Researcher: The target is a two-domain glycosyltransferase from Enterobacterales, possibly just one domain of it. The site spans an exposed strand edge and the helices on either side.

Target sequence: MSNRLSVVMIAKNAADLLPDCLGSVSWADEIIVLDSGSTDNTVELARGLGAQVYTHTDWRGYGIQRQRAQDYATGDWVLMIDTDERVTPELRQAILKVLDAPQRGAIYSIAPP

Starting minibinder, 79 residues: MVLLTKKFKKDDDDDDLYSYTFFFYDEKKKELYNEAVAVKLSEKEVKKIFRKIFEYYSKGKLKKAKIVYIEDGEIVFED

Co-folded model of the target and the binder:
Amino acid sequence: MSNRLSVVMIAKNAADLLPDCLGSVSWADEIIVLDSGSTDNTVELARGLGAQVYTHTDWRGYGIQRQRAQDYATGDWVLMIDTDERVTPELRQAILKVLDAPQRGAIYSIAPP
Amino acid sequence: MVLLTKKFKKDDDDDDLYSYTFFFYDEKKKELYNEAVAVKLSEKEVKKIFRKIFEYYSKGKLKKAKIVYIEDGEIVFED
């Protein structure tokens, strides 16, 4: 019920891809786009499509860049996608089931040694 | 490929200890699968692990692994 979903992505020069990508996740509670230094209309377009857009051009690799993007998210859950991906109706339903399910096969991994 | 994670803190015990859950989407089976949970780790340790997850997500390595777990503070992928 109060499990908020943040959709998070990194982007660079993705203006052609964003309408379909962001349209497929318009049902999410929050959409974060971290711009990696676009020179096309990516930033303006993403904002117009409802995303919160931040810019960080100091590229230190995909891991660090995605972590930067996730740090802006305020939701209880994060869906990390790429701008060339789309959330189908089937995937949307799978995600919603996880957000609402109290029992998941979570494996607790503890590093005691 | 998509990566779904839960941002969950076990702040009742210690505000600096984190618990995370994540899933990967299998397009053939049309279901989320393969959970890995980082629990009772410092924020620094969790961020280090998630940095590796996010990097491997870009390289498609998570898609190839059958099991993803944490050992000695490191994420391990098994095919």

How does the binder sit?

Modeller: Its first strand pairs with the target's strand at V78 and M80. Its sheet covers target W77, L91 and V98, and its helix lies along target G63 to D71. Every structure and outcome here is a computed prediction, with nothing measured.

Researcher: Take binder changes T5A and K47E. T5 makes a backbone hydrogen bond with target V78, and K47 contacts Q67 and forms a salt bridge with D71.

Modeller: The pair brings a large predicted loss, with no reliable pose. Glutamate may repel D71, and alanine favors strands less than threonine, but the effects cannot be separated.

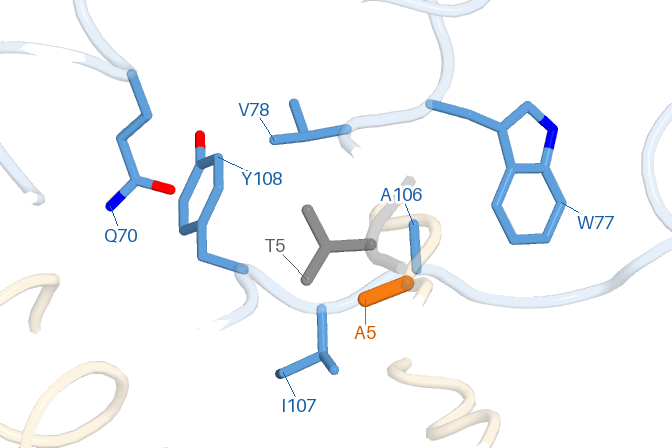
T5A near target W77 and V78, with the old side chain gray, the new one orange and target residues blue. In every panel, a dashed line is a polar contact in that particular model; a bond that most other predictions lack is treated as absent in the text.

Researcher: What about Y25F and K47R? Y25 rests on target L91, and K47 meets Q67 and D71.

Modeller: This is predicted to strengthen binding greatly and becomes the current lead. F25 reaches target L91, A94 and I95, while binder L32 loses its contacts. R47 keeps the salt bridge. Dropping the hydroxyl plausibly suits that nonpolar patch, though either change could be responsible.

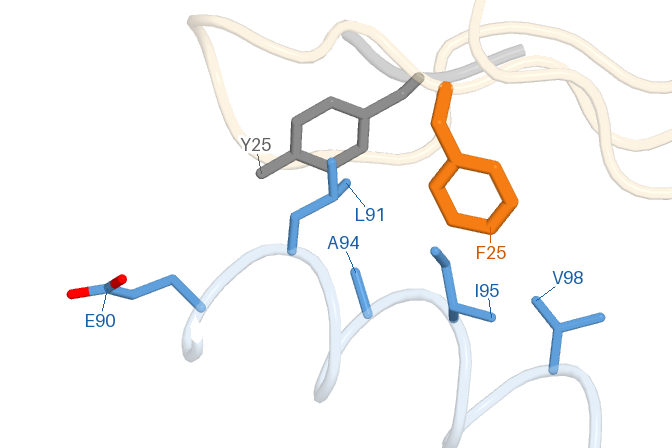
Y25F beside target L91, A94 and I95.

Researcher: In that lead, binder K30 lies against target T88, E90 and L91. What does K30D do?

Modeller: It comes out far behind in the prediction. D30 hydrogen-bonds to T88 but leaves L91 and brings negative charge near E90, which may be the cost.

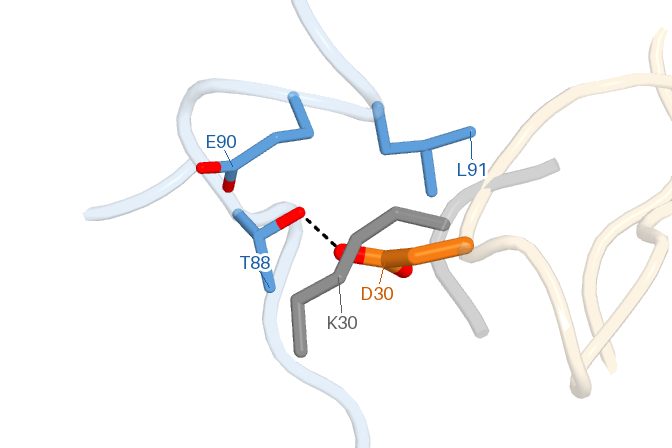
K30D beside target T88, E90 and L91.

Researcher: Consider M1F, L4E, F8K and K48A. M1 touches target R66, M80, D82 and E85, and L4 nestles among W77, L79, V98 and L99. F8 grazes G105, and K48 has no lasting partner.

Modeller: Predicted binding weakens sharply, and no dependable pose emerges. A charge in L4's greasy pocket is one suspect among the four.

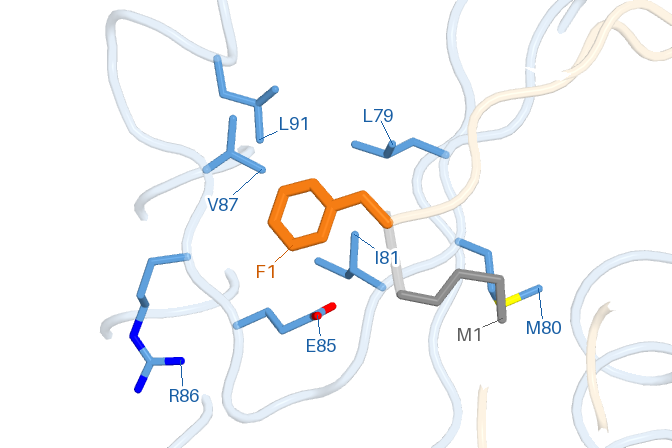
M1F near target M80, I81 and E85.

Researcher: And V2Y with E27D? V2 touches target I81 and L91, while E27 contacts E85, R86 and L91.

Modeller: The predicted loss is large, and the binder cannot be placed with confidence. Tyrosine may crowd valine's space, or aspartate may fall short of glutamate's contacts.

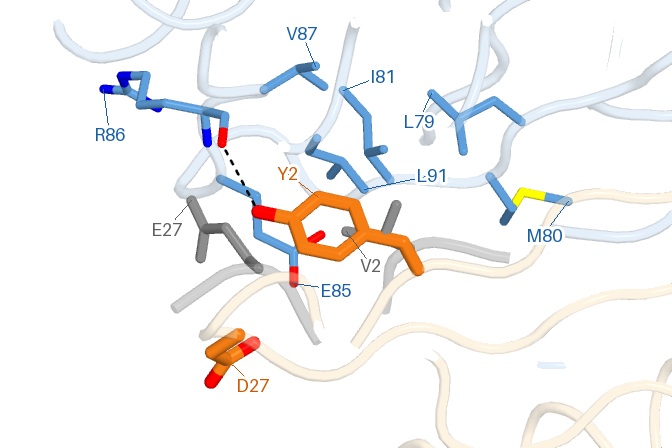
V2Y and E27D near target I81, E85 and L91.

Researcher: Another candidate combines F23L, K30D, V39Q and R51Q. F23 touches target W77 and V98, K30 touches T88, E90 and L91, V39 meets A111, and R51 meets G63 and I64.

Modeller: It comes out ahead in the prediction, so all four enter the current lead. L23 keeps V98, Q51 keeps G63, and Q39 has no stable contact. D30 bonds to T88 and this time touches L91 too. Since K30D alone is predicted to be harmful, its effect may depend on the other changes, or they may outweigh it.

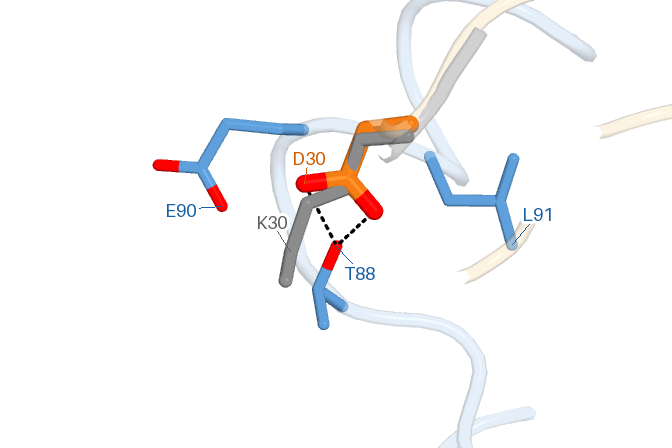
K30D with target T88, E90 and L91.

Researcher: What of L4F, L23F, N34D and F54V? L4 fills its pocket, L23 touches target V98, N34 has no regular partner, and F54 lies across G63, R66, Q67 and M80.

Modeller: Together they are predicted to be very harmful, leaving no trustworthy pose. Phenylalanine may overfill the pocket, while valine would cover much less than F54 does.

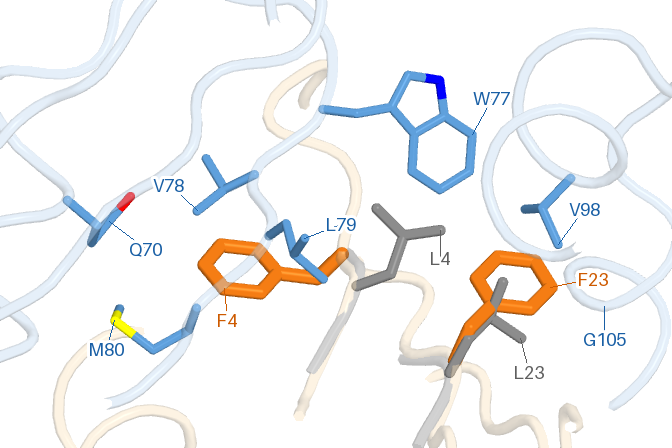
L4F and L23F near target W77, L79 and V98.

Researcher: Binder E35 rests on target Y108. How does E35D fare?

Modeller: Binding is predicted to weaken greatly. D35 only brushes S109, and binder F25 loses target A94 and I95. The charge is unchanged, so the shorter reach probably matters.

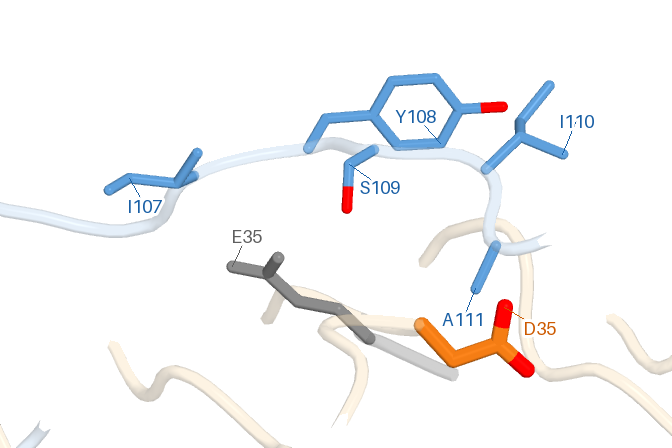
E35D near target Y108 and S109.

Researcher: Take K7N and R47Y. K7 hardly meets target D76, while R47 touches Q67 and pairs with D71.

Modeller: That is a large predicted loss, without a convincing pose. Tyrosine cannot form the salt bridge, a plausible cause, although K7N may contribute.

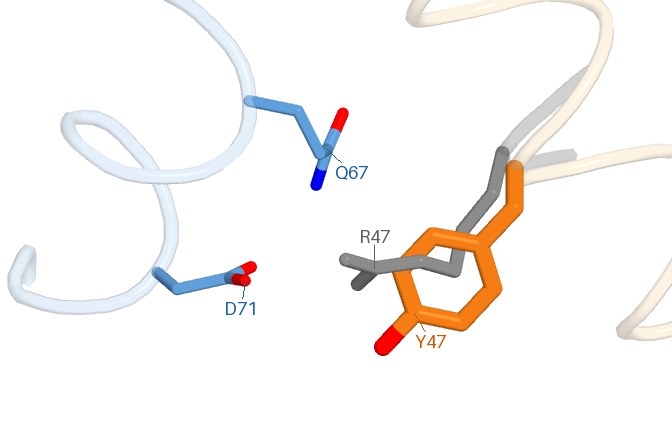
R47Y beside target Q67 and D71.

Researcher: What about L4I, F25W, D30Y and L32W? L4 occupies its pocket, F25 covers target L91, A94 and I95, D30 meets T88, E90 and L91, and L32 has no consistent contact.

Modeller: They fall far behind in the prediction, and the pose moves. W32 gains a broad nonpolar patch, but I4 only skims W77 and V78, W25 loses I95, and Y30 keeps just E90. The added bulk may displace the sheet.

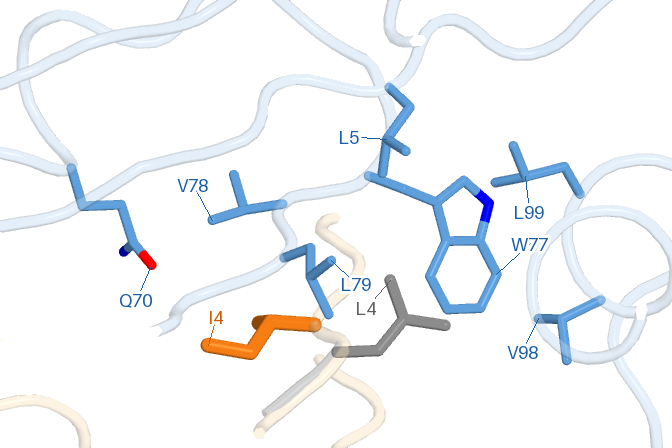
L4I near target W77, L79, V98 and L99.

Researcher: Consider K6F, E35W, E55L and K59M. K6 lies on target W77, E35 on Y108, E55 bonds to the backbone of G63, and K59 has no settled partner.

Modeller: The set is predicted to weaken binding severely, and its pose is uncertain. Leucine cannot make E55's side-chain hydrogen bond, but no single change can be blamed.

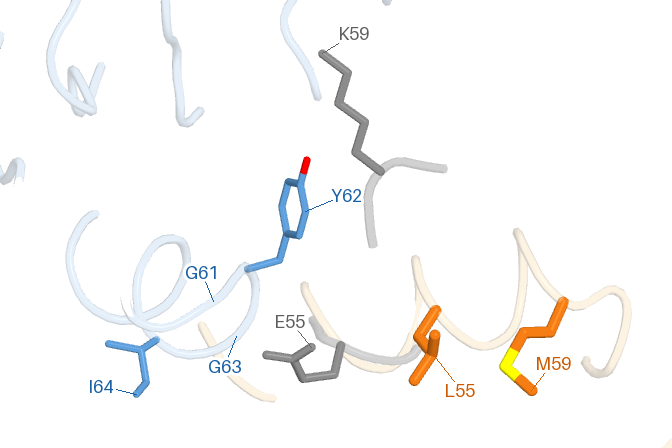
E55L and K59M near target Y62, G63 and I64, with the variant laid onto the earlier design's pose.

Researcher: And T5Y with L23V? T5 pairs with the backbone of target V78, and L23 touches V98.

Modeller: A large predicted loss follows. Y5 keeps the pairing and bonds to Q70, and V23 touches W77 and V98. However, the binder shifts and its M1 loses target R66, M80 and D82, perhaps to accommodate the ring.

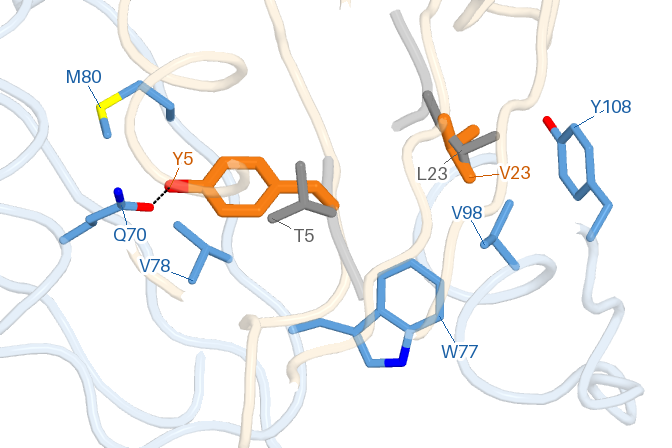
T5Y and L23V near target Q70, W77, V78 and V98.

Researcher: What happens with L4Q and R47A, at the target's W77 pocket and the salt bridge to D71?

Modeller: They are predicted to be very harmful, and no credible pose results. Nonpolar packing and a charge pair are probably lost together.

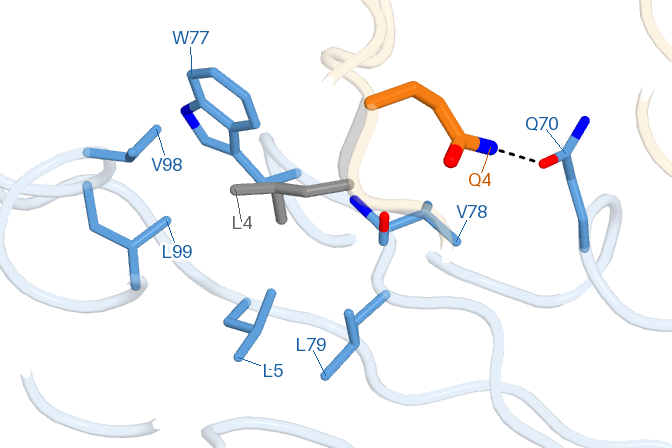
L4Q near target W77, L79 and V98.

Researcher: How about T5D alone, where the binder's backbone meets target V78?

Modeller: It is predicted to weaken binding greatly. The pose shifts, and D5 pairs with A106 instead. Threonine's compact, branched side chain may help keep the strand aligned, even though the bond itself uses the backbone.

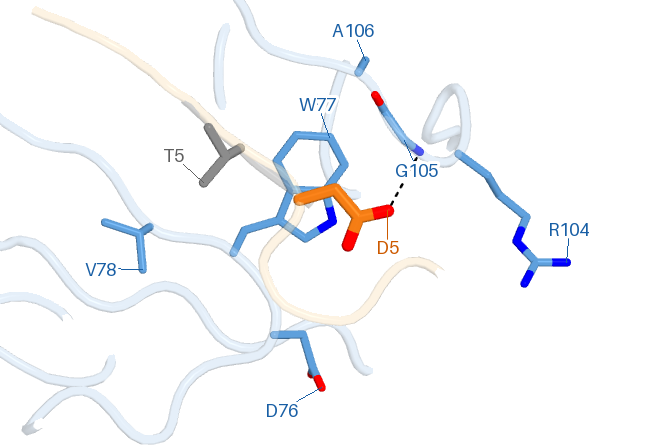
T5D near target W77, V78, G105 and A106.

Researcher: Binder Y33 has no persistent target contact. What does Y33V do?

Modeller: It comes out behind in the prediction, though less drastically. V33 has no partner either, yet binder M1 loses target R66, M80 and D82. The effect seems indirect, and local contacts do not explain it.

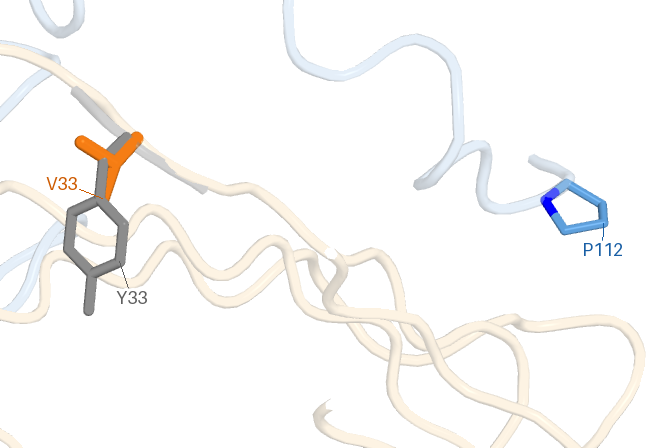
Y33V with target P112.

Researcher: What about L4Q by itself, replacing the leucine against target W77, L79, V98 and L99?

Modeller: That alone gives a large predicted loss. Q4 leaves the pocket, bonds to Q70 and takes over the pairing with V78, suggesting the strand slips out of register. The pocket seems to need leucine's shape and nonpolar character.

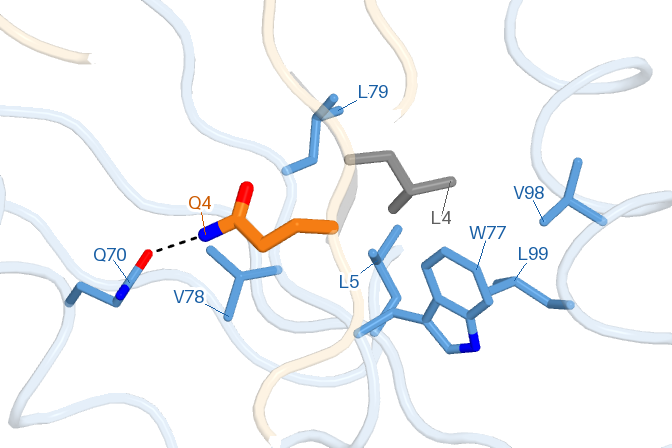
L4Q with target Q70, W77, V78 and L79.

Researcher: Binder S58, in the helix, touches target Y62. And S58P?

Modeller: The prediction puts it far behind. P58 still touches Y62, so contacts offer no explanation. Proline lacks a backbone amide hydrogen and may distort the helix.

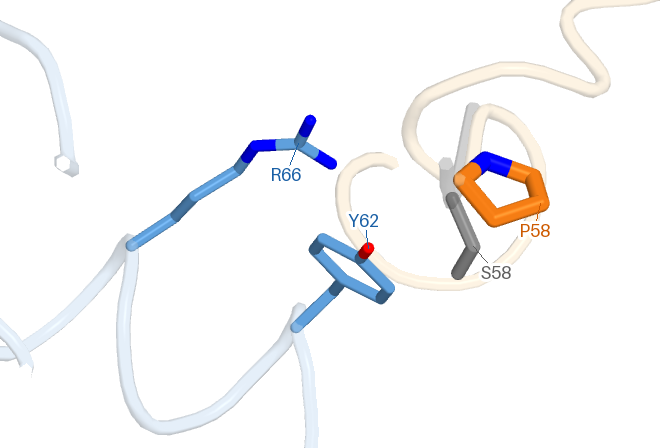
S58P beside target Y62 and R66.

Researcher: Binder I70, in the fourth strand, has no lasting contact with the target. How does I70V fare?

Modeller: It is predicted to be helpful and joins the current lead. V70 also stays clear of the target. Binder Y57 gains contacts with target R66 and D82, while binder F54 and E55 lose some. The smaller side chain may let the helix resettle, but that is an inference.

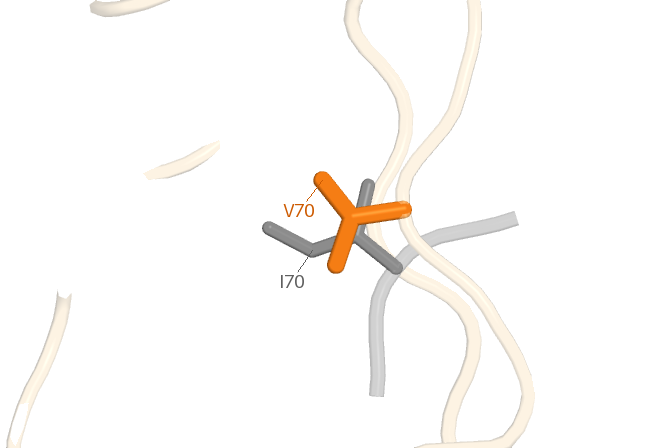
I70V, with no target residue close enough to be drawn.

Researcher: Take D16P and V37I. D16 has no regular partner, and V37 grazes target G105.

Modeller: The pair brings a large predicted loss. I37 now touches I107, P16 still has no partner, and binder Q51 loses its bond to target G63. Proline might strain the loop, but the cause is unresolved.

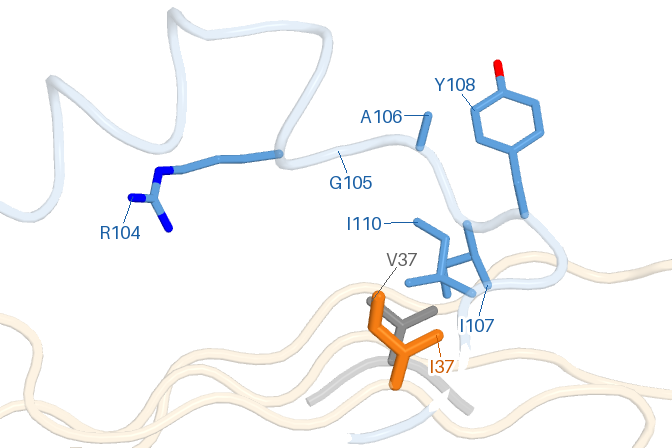
V37I near target G105 and I107.

Researcher: Which design is best overall?

Modeller: The one carrying F23L, Y25F, K30D, V39Q, K47R, R51Q and I70V. It comes out far ahead of the start in the prediction, with a confidently modelled interface.

Final sequence: MVLLTKKFKKDDDDDDLYSYTFLFFDEKKDELYNEAVAQKLSEKEVRKIFQKIFEYYSKGKLKKAKIVYVEDGEIVFED

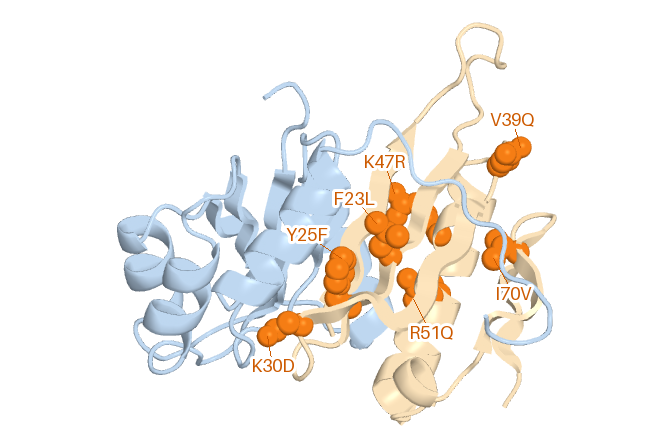
The whole final complex, target pale blue and binder pale orange, with side chains that differ from the start as orange spheres.

Researcher: So what does this target want from a binder?

Modeller: The predictions favor an aligned edge strand, with binder L3 and T5 paired to target M80 and V78, and M1 bonded to D82 and E85. They favor leucine at binder position 4 against target W77, L79 and V98, with nonpolar L23 nearby and phenylalanine at 25 over target L91, A94 and I95.

Binder position 35 does better with glutamate than aspartate, and ends up paired with target R104. On the binder's helix, the favored designs keep a positive charge at 47 facing target D71, and aromatic F54 and Y57 around target R66.

They disfavor a polar residue at 4, aspartate at 5 and proline at 58. Extra bulk along the sheet is also suspect, though it appears only in combined changes. New contacts seem to be worth little if the strand pairing slips.